A binder for this site on the antibiotic biosynthesis monooxygenase from Pseudomonadota has to fit helices and a neighboring strand at once. The surface mixes nonpolar side chains with polar groups, which give up water most readily when offered a hydrogen bond in return.

Target sequence: MIAVIATITLREHSRDAFLQRMKQLVPLVLEEEGCIEYGPYIDIDAPAGKFDQDANSVIMIERWESEAHLQAHSVAAHMQAYRQDVACWVVSVSLRVLEQA

Starting design, a helical minibinder of 72 residues: MSSKKSKKARREEKRRKLAEKAEKLAQEFKEGNDDALEEMEEALRNAEDVSMLELVINMIFKMDRIAEQRKQ

Predicted complex (target, then binder):
């Protein structure tokens, strides 16, 4: 089992549109073989200076049965379609692929 | 002459070569070689381990942004 933290950095004012598109993607990913957990998260609304916050980021929290399942996910047709649909909003993606300690 | 690099060094060399190829493909795509995007997606399908995914995914996003700008 592996965990993934994907930090998606977005253009200003694009996060809501991105999240709307994610609502369509998430159910398809949850049906993939080996998908244990998959969903987008944003920072909670907190007083200034209490926590780091970024209004232009989305964090994907994922769990997969194996690296092979994660690799297969990356090339799935719905992932290709998603990337094309959101490309105008995405500045960068940072991935952390994690094993249980 | 053949290299006697360790397994770790070979993996890092493969990453560096992929990064160089990705930059070349992005430039070719910017110059109008539309086949460059398909080559990058083929690289994603052929990634040897998950450590390559971040690099390839970011380059695909970059190339898709270039394609969107070319429509304007």
């Amino acid at each position: 089992m592996i965990a993934v933290i994907a930090t998606i950095t977005l253009r200003e004012h694009s996060r809501d549109a991105f999240l709307q598109r994610m609502k369509q993607l998430v159910p398809l990913v949850l049906e993939e073989e080996g998908c244990i957990e998959y969903g987008p998260y944003i920072d909670i609304d907190a007083p200034a200076g209490k926590f780091d916050q970024d209004a232009n980021s989305v964090i994907m929290i994922e769990r997969w049965e194996s690296e092979a399942h994660l690799q297969a996910h990356s090339v799935a047709a719905h992932m290709q379609a998603y990337r094309q649909d959101v490309a105008c909003w995405v500045v960068s993606v940072s991935l952390r692929v994690l094993e249980q300690a | 002459m053949s290299s006697k690099k360790s397994k770790k060094a070979r993996r890092e060399e493969k990453r560096r070569k992929l990064a160089e190829k990705a930059e070349k493909l992005a430039q070719e795509f910017k110059e109008g070689n539309d086949d460059a995007l398909e080559e990058m997606e083929e690289a994603l399908r052929n990634a040897e381990d998950v450590s390559m995914l971040e690099l390839v995914i970011n380059m695909i996003f970059k190339m898709d942004r270039i394609a969107e700008q070319r429509k304007q």

All structures and outcomes here come from computation, and binding has not been measured.

## Round 1

What does D64E do in the binder's third helix? It ranks higher and becomes the working design. Asp64 only grazes the target's Arg83, Gln84 and Ala87, whereas Glu64 rests against Gln84, probably because its extra methylene adds reach. The binder's Val50 and Leu53 also shift from target Leu70 to Leu95.

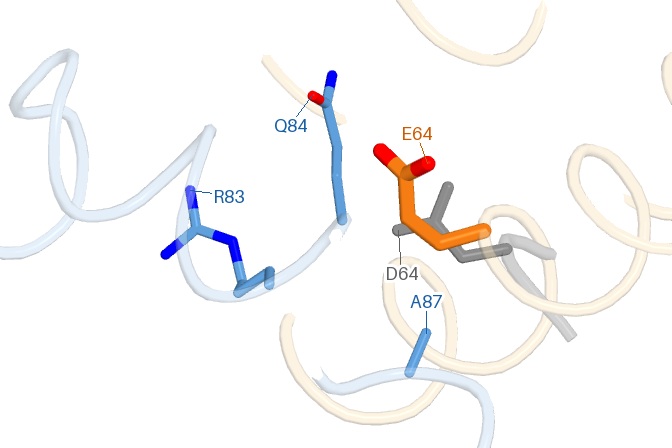
D64E, with the old side chain in gray, the new one in orange and the target's Arg83, Gln84 and Ala87 in blue. Here and below, any dashes link polar atoms that lie close in one sampled model; the text goes by what most predictions agree on, which may be fewer bonds.

## Round 2

Does N46E, in the second helix, make a difference? The ranking hardly moves, so Asn46 stays. Both side chains merely brush the target's Gln71, apparently leaving the added charge little to do.

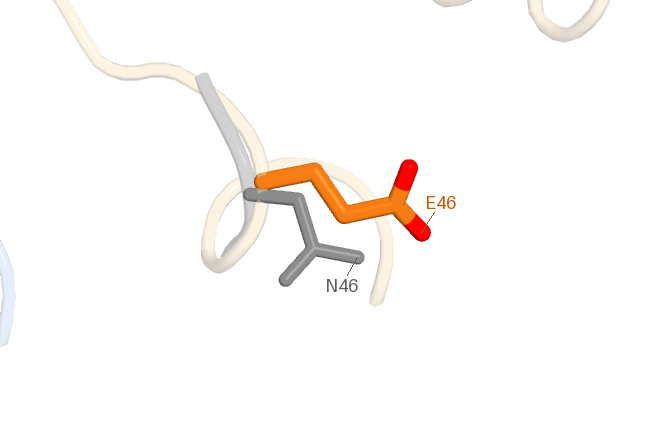
N46E, with no target residue near enough to draw.

## Round 3

How does L44I+E54D fare? It is strongly disfavored by the calculation and is dropped. In the second helix, Leu44 lies against the target's Ser74 and Val75 and makes a backbone hydrogen bond to Gln71, while the β-branched Ile44 holds no lasting contact. In the third, the shorter Asp54 still touches target Leu95 but loses Glu54's hydrogen bonds to Ser94 and the Leu95 backbone. Either substitution could be responsible.

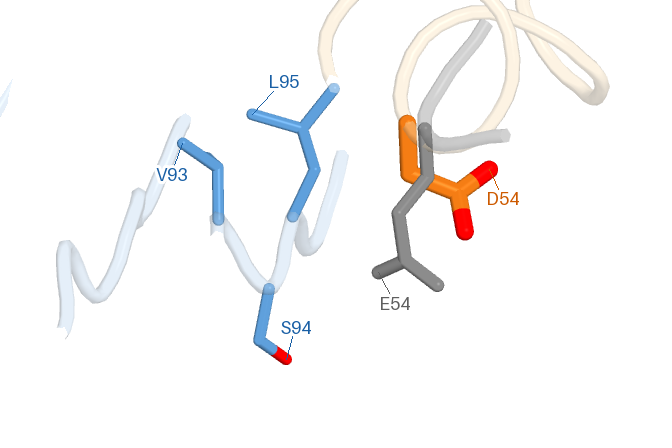
E54D beside the target's Val93, Ser94 and Leu95.

## Round 4

What follows from E64D+R65L, late in the third helix? The predicted effect is negative, and neither is kept. Asp64 still reaches the target's Gln84. Leu65 meets target Ala87 and Cys88 but lacks Arg65's hydrogen bond to the Val90 backbone. Because the pair also undoes round 1, the leucine cannot be singled out.

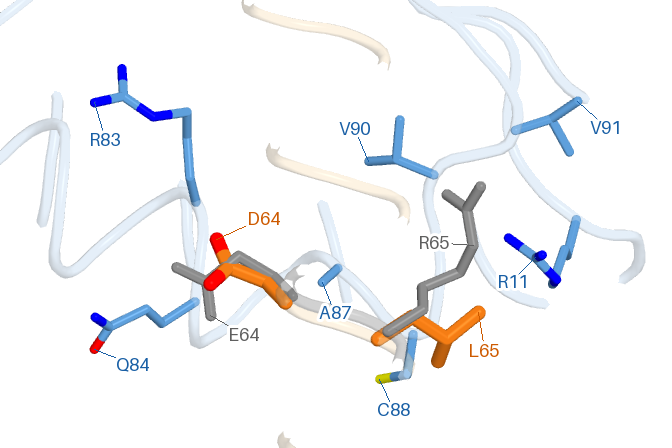
E64D+R65L among target residues including Gln84, Ala87, Cys88 and Val90.

## Round 5

Does R45K matter in the second helix? It ranks about level, and Arg45 remains. Lysine preserves the positive charge, the contact with the target's Val75 and the backbone hydrogen bond to Gln71, which plausibly explains the tie.

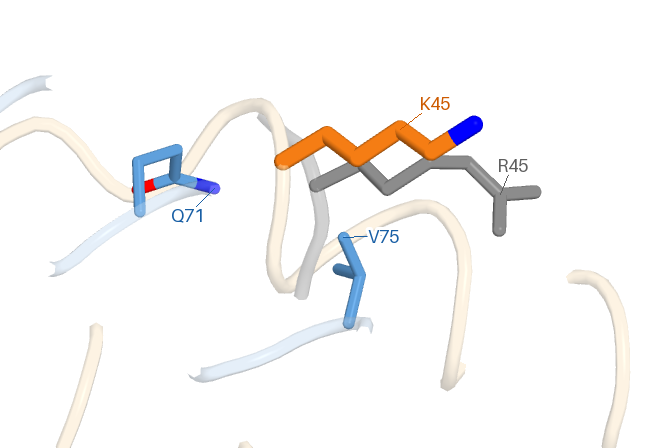
R45K with the target's Gln71 and Val75.

## Round 6

What happens with F61Q in the third helix? It is predicted to impair binding and is set aside. Phe61 sits among the target's Arg83, Val86, Ala87, Val90 and Val93, of which glutamine reaches only Arg83 and Val90. A polar amide seems a poor replacement for a ring on this largely nonpolar patch.

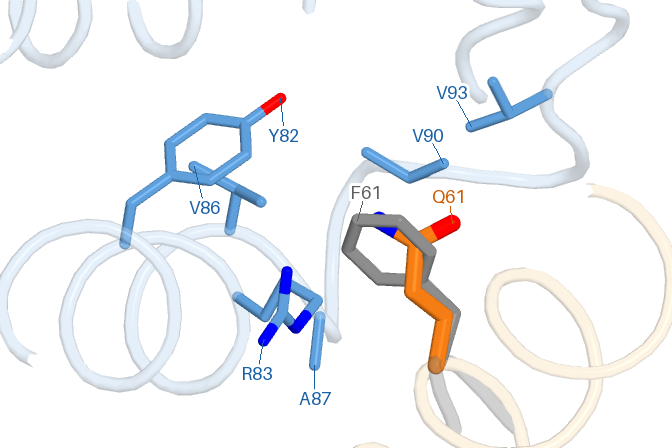
F61Q amid the target's Tyr82, Arg83, Val86, Ala87, Val90 and Val93.

## Round 7

What is the effect of K24R in the first helix? The prediction is essentially unchanged, so Lys24 stays. Neither residue makes sustained contact with the target, and the charge is the same.

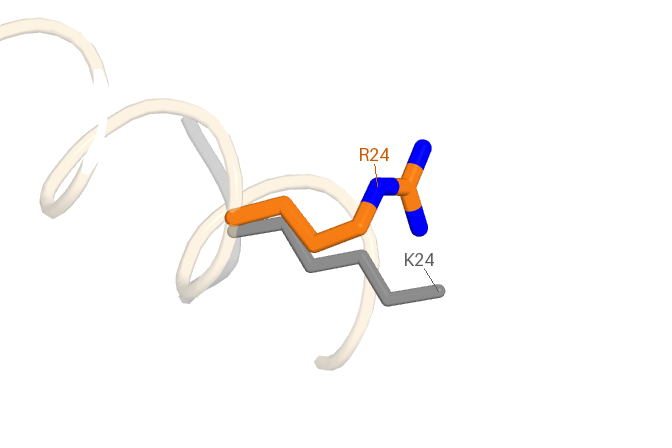
K24R, with no target residue within drawing range.

## Round 8

Where does L44Q+N58L rank? Far lower, and it is discarded. The binder can no longer be placed reliably, so new contacts cannot be read. Glutamine makes the side chain facing the target's Val75 polar, while leucine removes the third-helix amide that hydrogen-bonds to the backbone of target Val93. Either change, or both, may unsettle the interface.

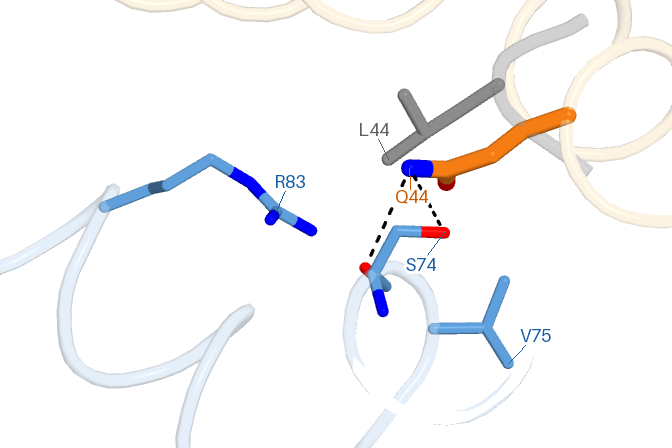
L44Q near the target's Ser74, Val75 and Arg83.

## Round 9

How does the calculation respond to R65F? It shows no real preference, and Arg65 is retained. The ring touches the target's Arg11 and Cys88, replacing the Ala87 contact and the hydrogen bond to Val90. Some contacts along the target strand also lapse, so gains and losses may cancel.

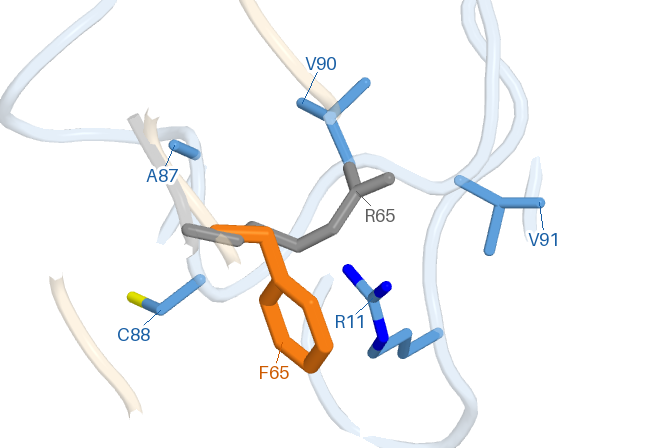
R65F with the target's Arg11, Ala87, Cys88, Val90 and Val91.

## Round 10

What comes of L53M+K71R, both in the third helix? The pair is favored by the calculation and enters the working design. Flexible Met53 reaches the target's Leu70, whereas Leu53 lies against Leu95. Elsewhere, binder Glu41 gains contact with target Gln80, and binder Glu54 loses its hydrogen bond to the Leu95 backbone. Binder position 71 has no stable contact either way, making methionine the likelier cause, though it is not tested alone.

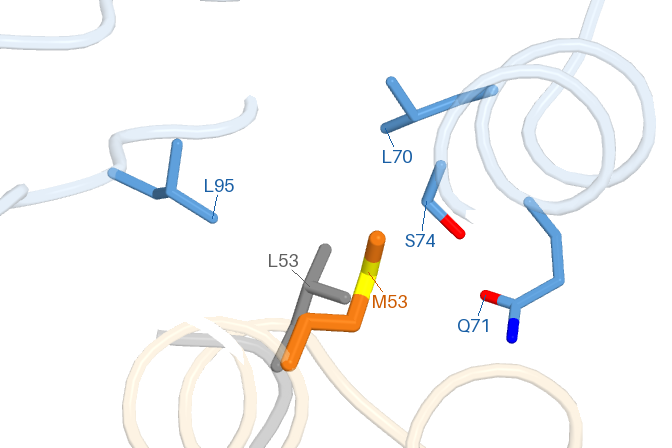
L53M beside the target's Leu70, Gln71, Ser74 and Leu95.

## Round 11

How does a larger ring, F61W, compare? The predicted effect is strongly negative, so Phe61 stays. Tryptophan gains the target's Tyr82 but loses Ala87. Farther away, binder Glu54 leaves target Ser94 and Leu95, and binder Arg45 loses its backbone hydrogen bond to Gln71. The extra bulk may push the binder out of position.

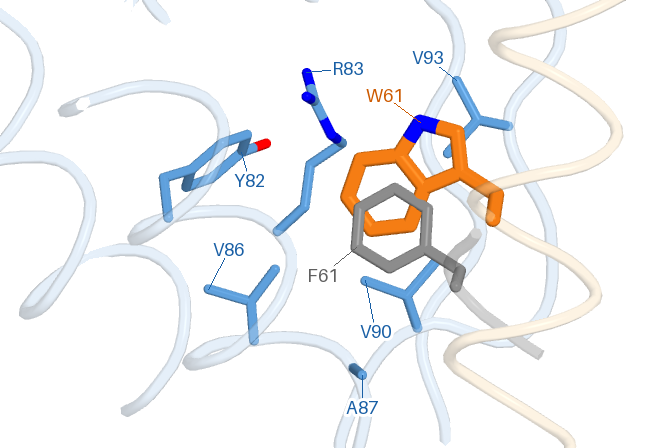
F61W amid the target's Tyr82, Arg83, Val86, Ala87, Val90 and Val93.

## Round 12

What does trimming a side chain with R65A do? The design ranks much as before, and the substitution is not adopted. Alanine still touches the target's Ala87. It gives up the hydrogen bond to Val90 but removes a positive charge near target Arg11, and binder Glu54 regains its bond to the Leu95 backbone. These effects may offset one another.

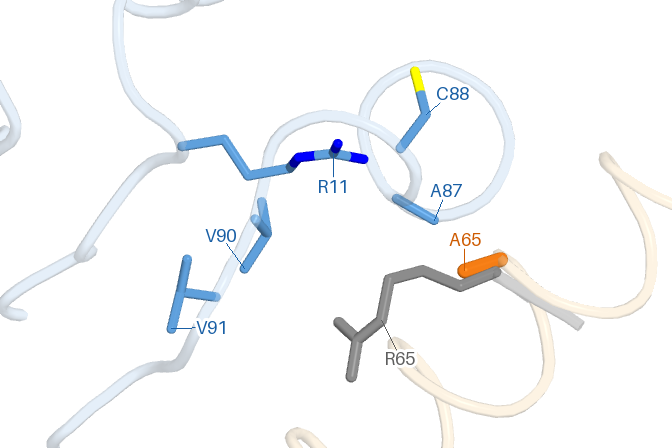
R65A with the target's Arg11, Ala87, Cys88, Val90 and Val91.

## Round 13

What is predicted for E41P+E54D? It ranks far lower and is not carried forward. Glu41, in the second helix, contacts the target's Gln80 and forms a salt bridge with Arg83. Proline only skims Val75 and Gln80 and may also distort the helix. Asp54 keeps contact with target Ser94 and Leu95 and bonds to the Leu95 backbone. This points toward the proline, although E54D also figures in the large drop of round 3.

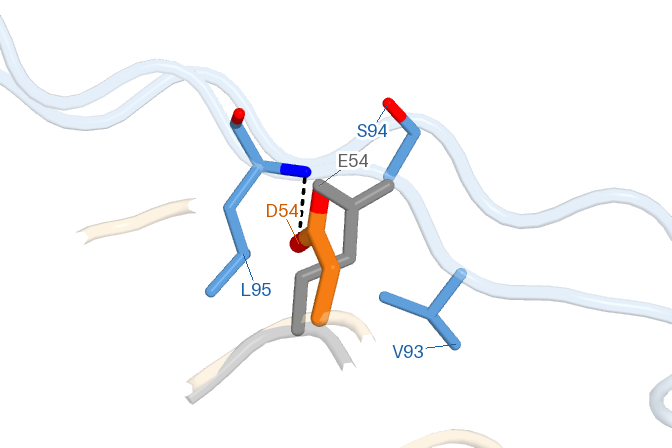
E54D alongside the target's Val93, Ser94 and Leu95.

## Round 14

How does E41Y affect the design? It is predicted to improve binding and joins the working design. Tyrosine keeps the contact with the target's Gln80, replaces the salt bridge to Arg83 with a hydrogen bond, and also leans on Val75. The gain plausibly comes from covering nonpolar surface while keeping a polar link.

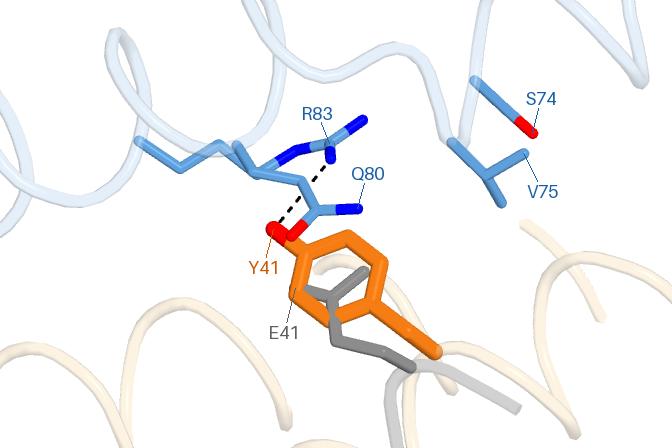
E41Y with the target's Ser74, Val75, Gln80 and Arg83.

## Round 15

Does D35E, earlier in the second helix, shift the ranking? The predicted effect is about neutral, and Asp35 remains. Neither acid engages the target consistently, so the extra length seems to go unused.

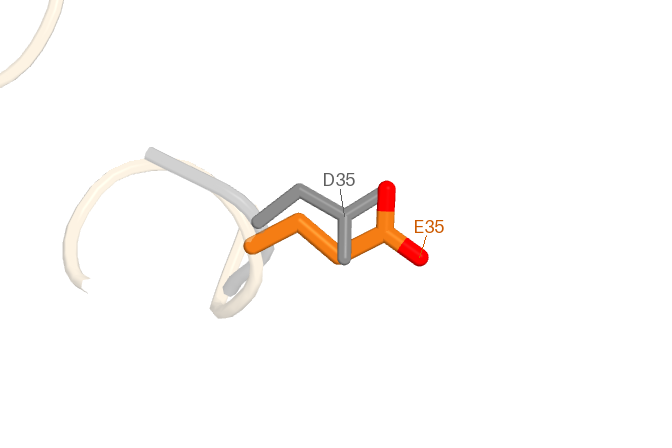
D35E, with no target residue close enough to show.

## Round 16

What results from Y41N? It is disfavored by the calculation, and Tyr41 stays. Asparagine makes only glancing contact with the target's Val75 and loses Gln80 and Arg83. Although it can form hydrogen bonds, it is probably too short to reach a partner here.

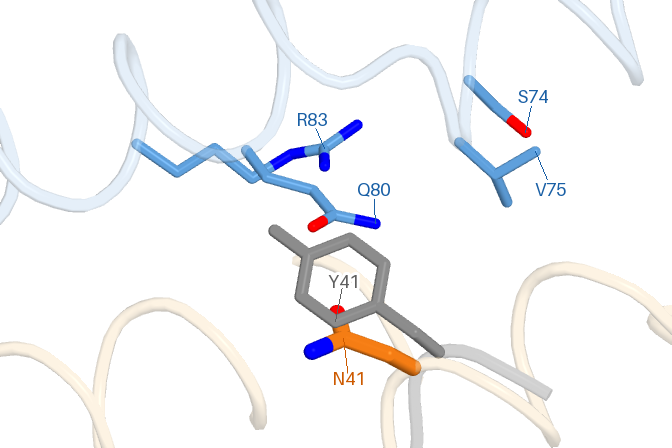
Y41N beside the target's Ser74, Val75, Gln80 and Arg83.

## What this target wants

The best design carries E41Y+L53M+D64E+K71R. It ranks far higher than the start, and its interface is predicted with confidence.

Final sequence: MSSKKSKKARREEKRRKLAEKAEKLAQEFKEGNDDALEEMYEALRNAEDVSMMELVINMIFKMERIAEQRRQ

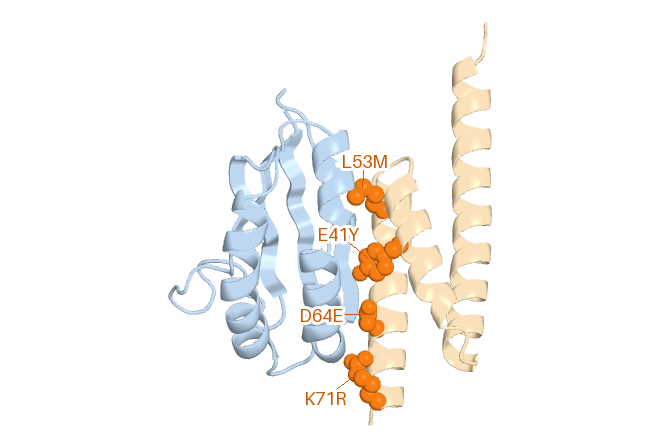
The final complex, with the target in pale blue, the binder in pale orange and side chains that differ from the start as orange spheres.

On the binder's second helix, the predictions favor tyrosine at 41, which spans the target's Val75, Gln80 and Arg83. Beside it, the best design retains Leu44 against Ser74 and Val75, and binder residues 44, 45 and 47 make backbone hydrogen bonds to target Gln71. Arginine and lysine serve about equally at 45.

On the third helix, they favor phenylalanine at 61 for the nonpolar patch around target Val86, Val90 and Val93, glutamate at 64 to meet Gln84, and probably methionine at 53 against Leu70. The binder's Val50 and Ile57 cover nonpolar residues of the target strand, while Glu54 and Asn58 hydrogen-bond to its backbone. Binder position 65 tolerates both a ring and a methyl group, and the substitutions tried at 24, 35 and 46 make little difference.

The predictions argue against glutamine or tryptophan at 61 and asparagine at 41. Proline at 41 and the replacements tried for Leu44, Glu54 and Asn58 also call for caution, though the evidence against them comes only from paired substitutions.